Tuning a minibinder against an archaeal PIN domain protein

The target was a putative nucleotide binding protein from Archaea, containing a PIN domain: MIDTNLFIAAVKGRRTRSTELLLALLDGPIELVADDILISEYARYARRFEADPFLEILLKKVVVIEQSIEDVLKCKPFFPPDEGGDIVHAATCLHAKAILITNDTHFNRIRDEGLIEVWSISEAILMLLDRGCDPG

The starting design was a 63-residue minibinder: QYSERFLRNLLEQMPGRPEAARSLARVFRREGGEAAFDQLVAVARRFAPRETYDVFLEVARRR

Predicted complex (target, then binder):
């Protein structure tokens, strides 16, 4: 799962390694997952930065996952009650067994517990660009 | 189809990154279609370094 901030970095043009990472993910074989809240966030920022057609490209690559109530309840204790979006993103990754790529420190507790795998953007760049997508 | 500002922002990130430029061209052509790809090439002709533009032409020749 790609955090909204990685999408924003690509469409603003300020973070060249983040843009390189996103392009590699779109060009490569790795499946991308999202939830409906994440799609709404992408759409809001795509409209702001005049990138709606680029979002259409991203959405052809993305599989939208419907997380279960059980997945949400398992993730909920690791977040403040007012972080409903973060809870849904975590539950989606839990359900799909997907890595979450984000710099958001709100995910540190759930990562440290080991419930989901969370990579920083720098870690994803190291693993996927500098080391390649080596099946290992 | 895309805003020129958006395309220029992407193109500003391509110098020195030929693999990123190649991925951009492939993604646009594969997912955005020939119209999106033609726009990318046209904007690159005006605003991108020669090396980036040459990568896009190489992708165009491969279909």

The site on the target combined nonpolar residues (V11, L23, L26, P53, F54, I57), acidic ones (E20, D27, E50) and a loop running from G13 to R15. The binder met it mainly with its first two helices. All structures and effects described here came from computer modelling of the interface, not from measurement. Each variant was built on, and compared with, the best design so far, called the working design.

1. R5H/A20Y changed the binder's R5, which formed a salt bridge from helix 1 to target E50, and A20, which rested against target E20 from helix 2. Predicted binding was much weaker, and no reliable bound structure emerged. Losing the charge pair or crowding E20 with a large ring could each have been responsible.

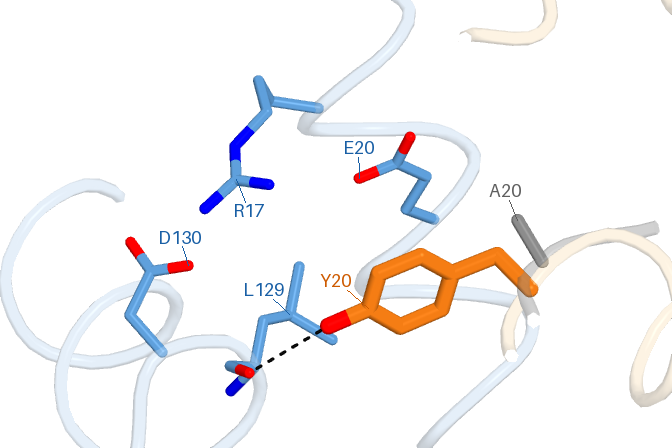
A20Y near target R17, E20, L129 and D130, with the old side chain in gray, the new one in orange and target residues in blue. Here and below, any dashes link polar atoms that lie close in one sampled model; the text counts only contacts that most of the models share.

2. G32A added a methyl group to a helix 2 glycine that only grazed target I57. The variant came out behind in the prediction and could not be placed with confidence. So slight a contact did not explain the loss.

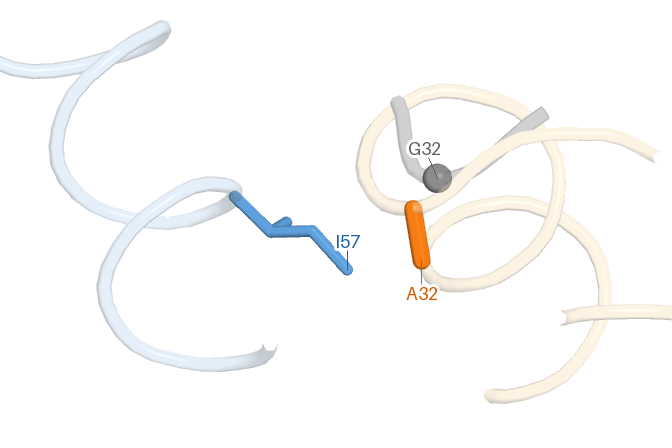
G32A beside target I57, overlaid on the earlier design's pose.

3. S23D replaced a helix 2 serine that lay against target L23 and D27 and hydrogen-bonded to the latter. The calculation strongly disfavored it, leaving the binder's position uncertain. Aspartate probably turned a hydrogen bond into repulsion between two acids.

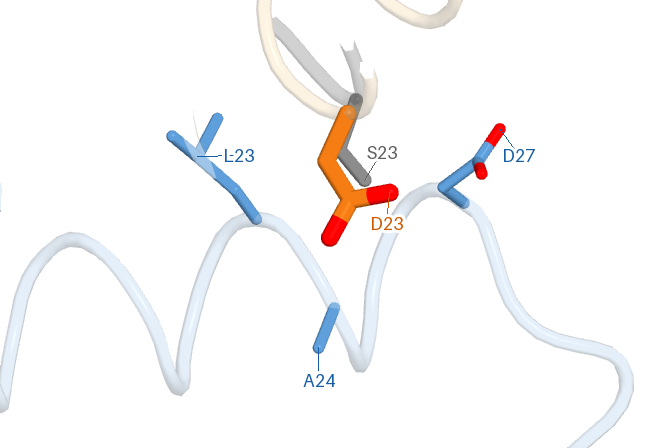
S23D with target L23, A24 and D27.

4. N9M altered a helix 1 asparagine in light contact with target V11, K12 and G13. It was predicted to weaken binding sharply, with no dependable pose. Those faint contacts offered little explanation, though an amide can hydrogen-bond to exposed backbone in a way methionine cannot.

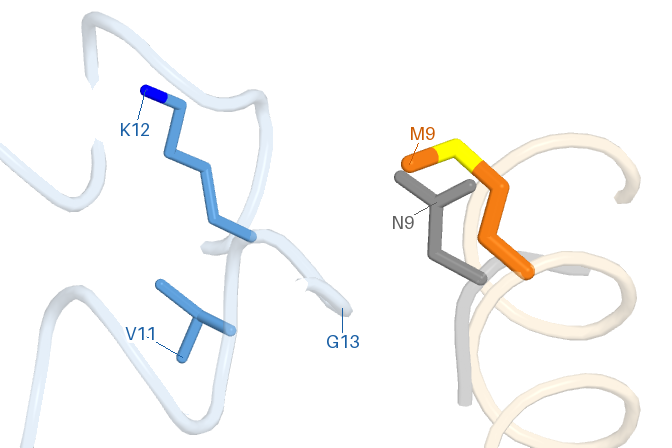
N9M with target V11, K12 and G13.

5. Q13D shortened a helix 1 glutamine that touched target G13, T16 and T19 and hydrogen-bonded to T19. Predicted binding was weaker. The aspartate kept only the G13 contact, apparently too short to reach the threonines, although binder L10 now met target F54.

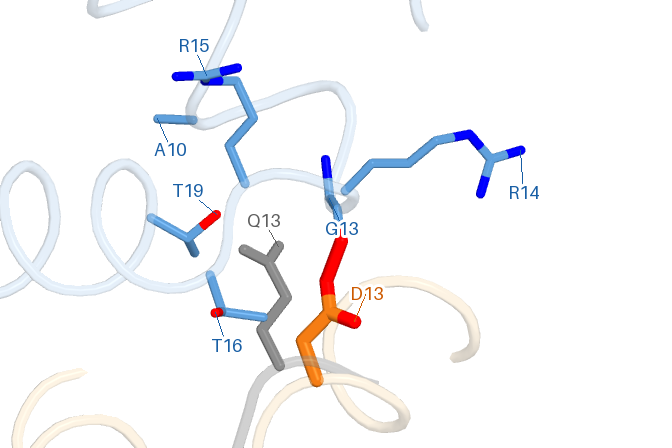
Q13D among target residues including G13, T16 and T19.

6. R26Y exchanged a helix 2 arginine that leaned on target D27 and formed a salt bridge with it. The variant fell far behind in the prediction, without a settled binding arrangement. A neutral ring likely could not replace the positive charge beside that aspartate.

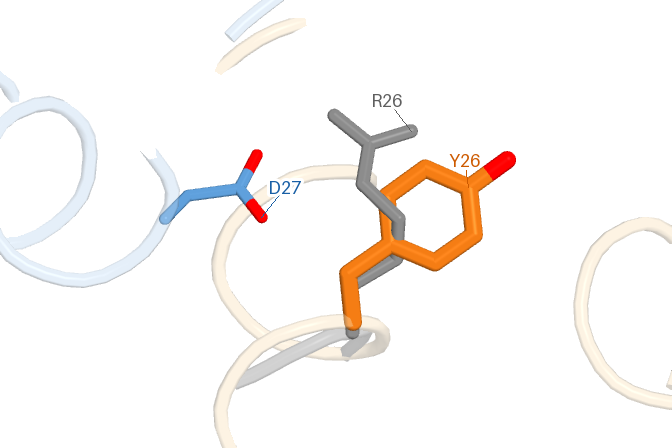
R26Y beside target D27.

7. F6V trimmed a helix 1 phenylalanine that sat against target V11, A51 and F54. It was predicted to strengthen binding and became the working design. Valine kept V11 and A51, while binder L10 gained target A10 and F54, and binder Y2 reached target I57. A hydrogen bond from binder S3 to target E50 was lost. The smaller side chain may have let its neighbors settle closer to the nonpolar surface.

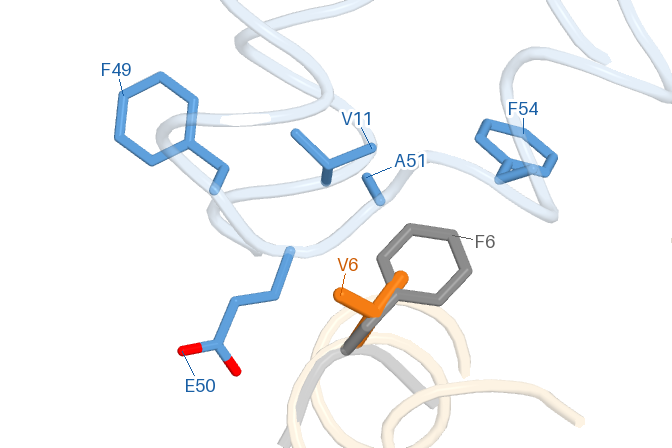
F6V with target V11, F49, E50, A51 and F54.

8. Q1M/L24E changed the binder's first residue, which brushed target P53, and a helix 2 leucine that contacted target L23. Predicted binding dropped steeply, and no convincing complex formed. Putting a charge against a leucine seemed the likelier cause, but the two changes were not separated.

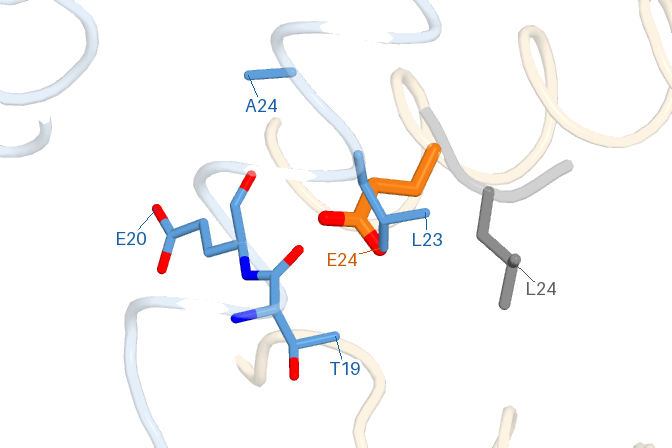
L24E near target T19, E20, L23 and A24, overlaid on the earlier design's pose.

9. N9A/Q13L removed two amides from helix 1. In the working design, N9 now hydrogen-bonded to the backbone of target V11 and touched K12 and G13. Q13 bonded to target T19 and the A10 backbone, and also touched G13 and R15. The pair was heavily disfavored by the calculation and gave no trustworthy pose. Lost hydrogen bonds were a plausible cause, though this variant alone could not say which mattered.

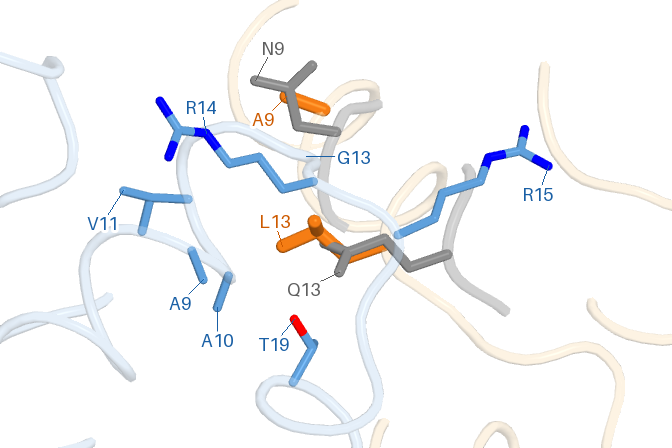
N9A/Q13L near target A10, V11, G13 and T19, overlaid on the earlier design's pose.

10. V6M/E31W enlarged V6, which touched target V11 and A51, and helix 2's E31, which touched target I57 and K60 and made a backbone hydrogen bond to K60. The combination was predicted to diminish binding. Tryptophan kept those contacts and added target K61, but methionine moved to target D52 and P53. Binder Y2 traded target F54, I57 and a hydrogen bond to P53 for E56. Extra bulk at position 6 may have displaced this end of the binder, though the tryptophan could also have contributed.

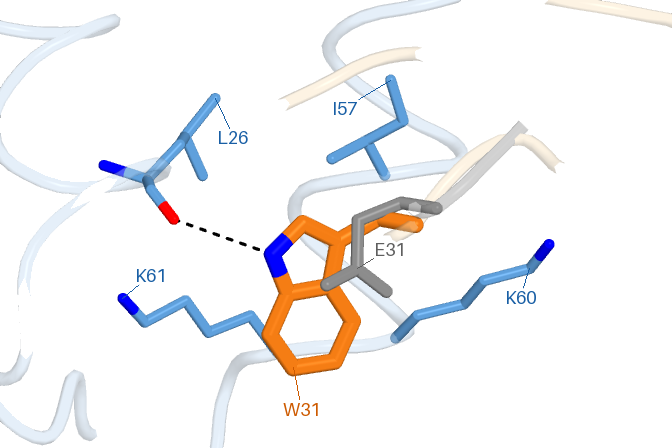
E31W with target L26, I57, K60 and K61.

11. E12K reversed the charge of a helix 1 glutamate that just skimmed target R15. It came out ahead in the prediction and joined F6V in the working design. The lysine lay against target G13, and that added packing may have helped. Simple charge pairing did not explain the gain, since this stretch of the target was itself positive.

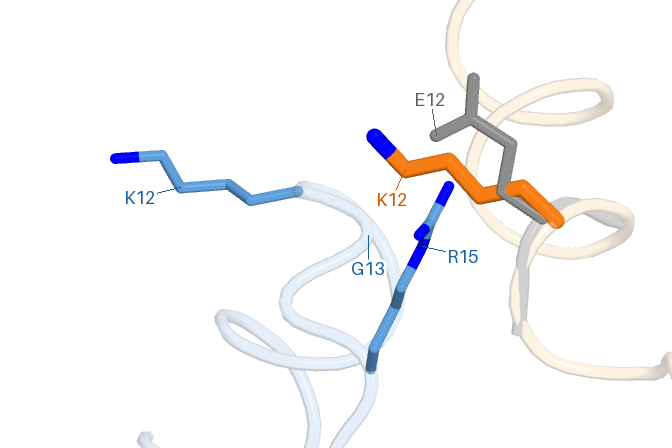
E12K with target K12, G13 and R15.

12. V27A cut back a helix 2 valine nestled against target L26 and D27. Predicted binding was far weaker, and the binder's placement became unreliable. Alanine probably left a gap where the branched side chain had fitted.

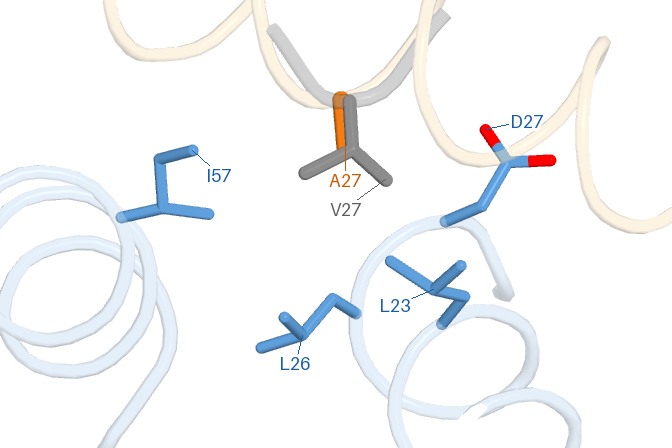
V27A with target L23, L26, D27 and I57.

13. E31Q neutralized the glutamate that lay against target I57 and K60. Predicted binding was essentially unchanged, so the working design kept E31. Glutamine preserved those contacts and the backbone bond to K60, added target K61, and hydrogen-bonded to the backbone of target L26, while binder R30 lost its own bond there. The exchange may have evened out, and the negative charge appeared dispensable.

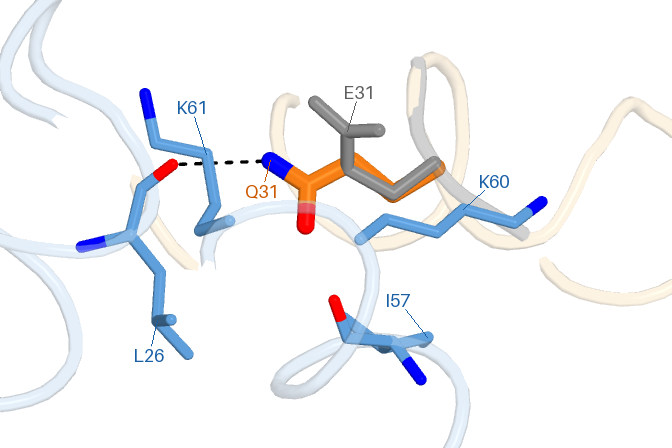
E31Q with target L26, I57, K60 and K61.

14. F28H put a smaller, polar ring in place of a helix 2 phenylalanine that pressed against target F54 and I57. It was predicted to diminish binding greatly, with no well-defined complex. Histidine was probably a poor partner for two such greasy side chains.

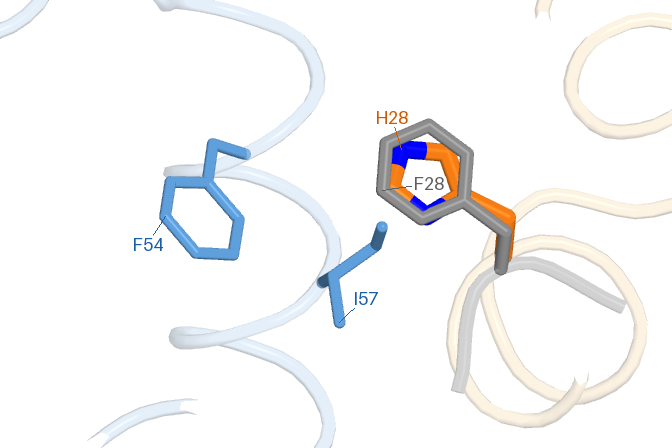
F28H beside target F54 and I57.

15. F28Q swapped the same phenylalanine, still against target F54 and I57, for a flexible amide. It too landed far behind in the prediction and lacked a credible pose. Together, the two polar replacements suggested that this patch needed hydrophobic bulk.

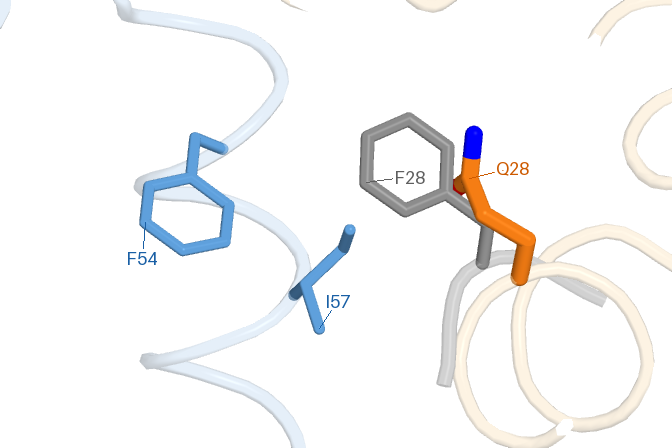
F28Q beside target F54 and I57.

16. Y2F/E19R changed a loop tyrosine that covered target P53, F54 and I57 and hydrogen-bonded to the P53 backbone, along with a helix 2 glutamate that had no lasting target contact. The calculation favored the pair, and both were carried forward. Phenylalanine kept the packing without the hydrogen bond, and R19 also found no steady partner. A less polar ring may have suited the patch, or arginine may have complemented the target's acids from a distance.

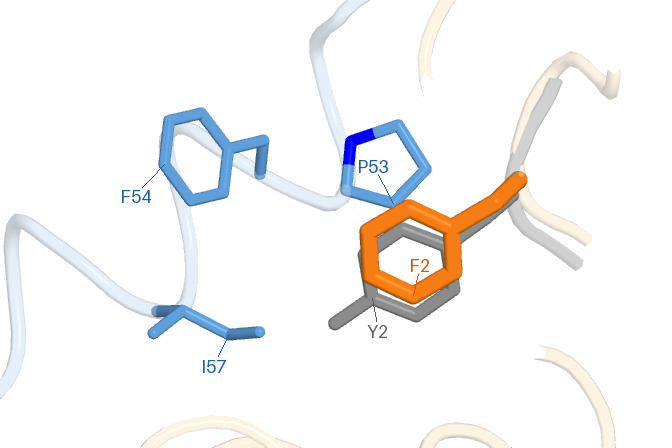
Y2F with target P53, F54 and I57.

17. Q13L, this time alone, replaced the glutamine that touched target G13, T16 and T19 and bonded to T19 and the A10 backbone. Predicted binding held about level, and Q13 stayed. Leucine lost the hydrogen bonds but kept the packing and added target R14, so reach seemed to matter more than bonding. This pointed to N9A as the main liability in variant 9, although the working design had changed since then.

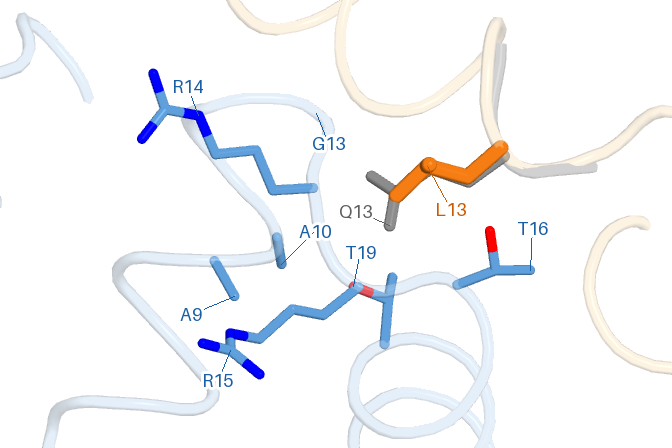
Q13L with target A10, G13, R14, T16 and T19.

18. F2Y/Q13L restored tyrosine where F2 covered target P53, F54 and I57, and again replaced the glutamine beside target G13, T16 and T19. Predicted binding was weaker. Tyrosine touched the same residues without regaining its earlier hydrogen bond, and leucine behaved as in variant 17. Because Q13L alone had been neutral, the added hydroxyl was the likely cost, perhaps because it sat unpaired near a nonpolar surface.

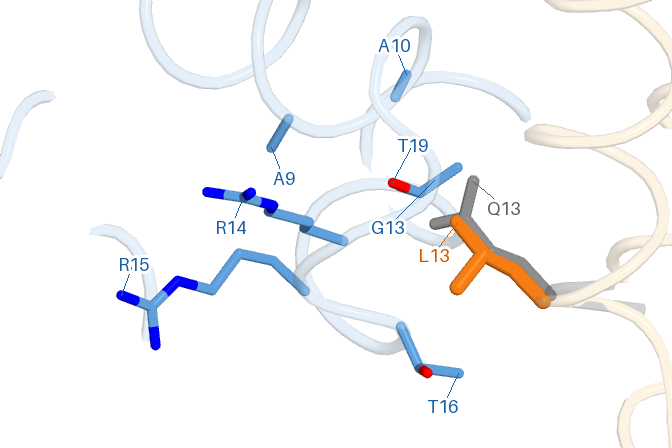
Q13L near target A10, G13, R14, T16 and T19.

The best design overall was variant 16, carrying Y2F/F6V/E12K/E19R. Its interface was modelled with confidence, and its predicted binding was far stronger than that of the starting design.

Its sequence was: QFSERVLRNLLKQMPGRPRAARSLARVFRREGGEAAFDQLVAVARRFAPRETYDVFLEVARRR

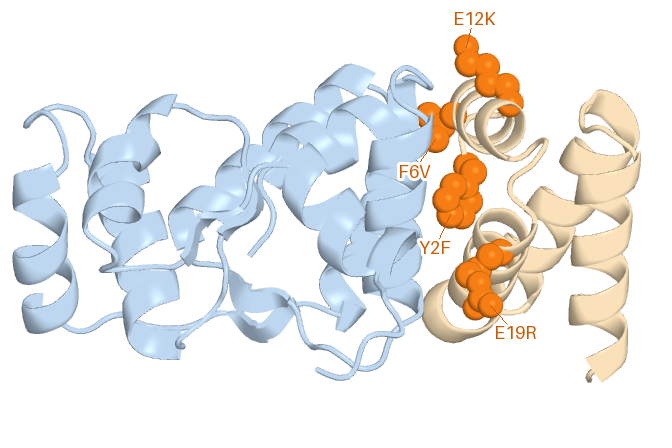
The whole final complex, with the target in pale blue, the binder in pale orange and side chains that differ from the start as orange spheres.

The predictions favored a binder that covered this target's nonpolar surface with well-fitted hydrophobic side chains. Phenylalanines at binder positions 2 and 28 covered target F54 and I57, V27 met target L26, and L10 and L24 lay against target F54 and L23, respectively. Position 6 did best with a compact valine against target V11 and A51.

Around that core, the predictions favored partners for the target's polar groups. Binder S23, R26 and R30 surrounded target D27, and binder R5 and R17 paired with target E50 and E20, although R5, R17 and R30 were never tested individually. Near the target's G13 loop, the preferred binder residues were asparagine at 9, lysine at 12, and a side chain with the reach of glutamine or leucine at 13. Position 31 accepted glutamate or glutamine.

The calculations argued against aspartate at binder positions 13 and 23, methionine at 9, tyrosine at 26, alanine at 27 or 32, and polar residues at 28. A large ring at 20 and a charge at 24 also looked risky, though each was tried only alongside another change.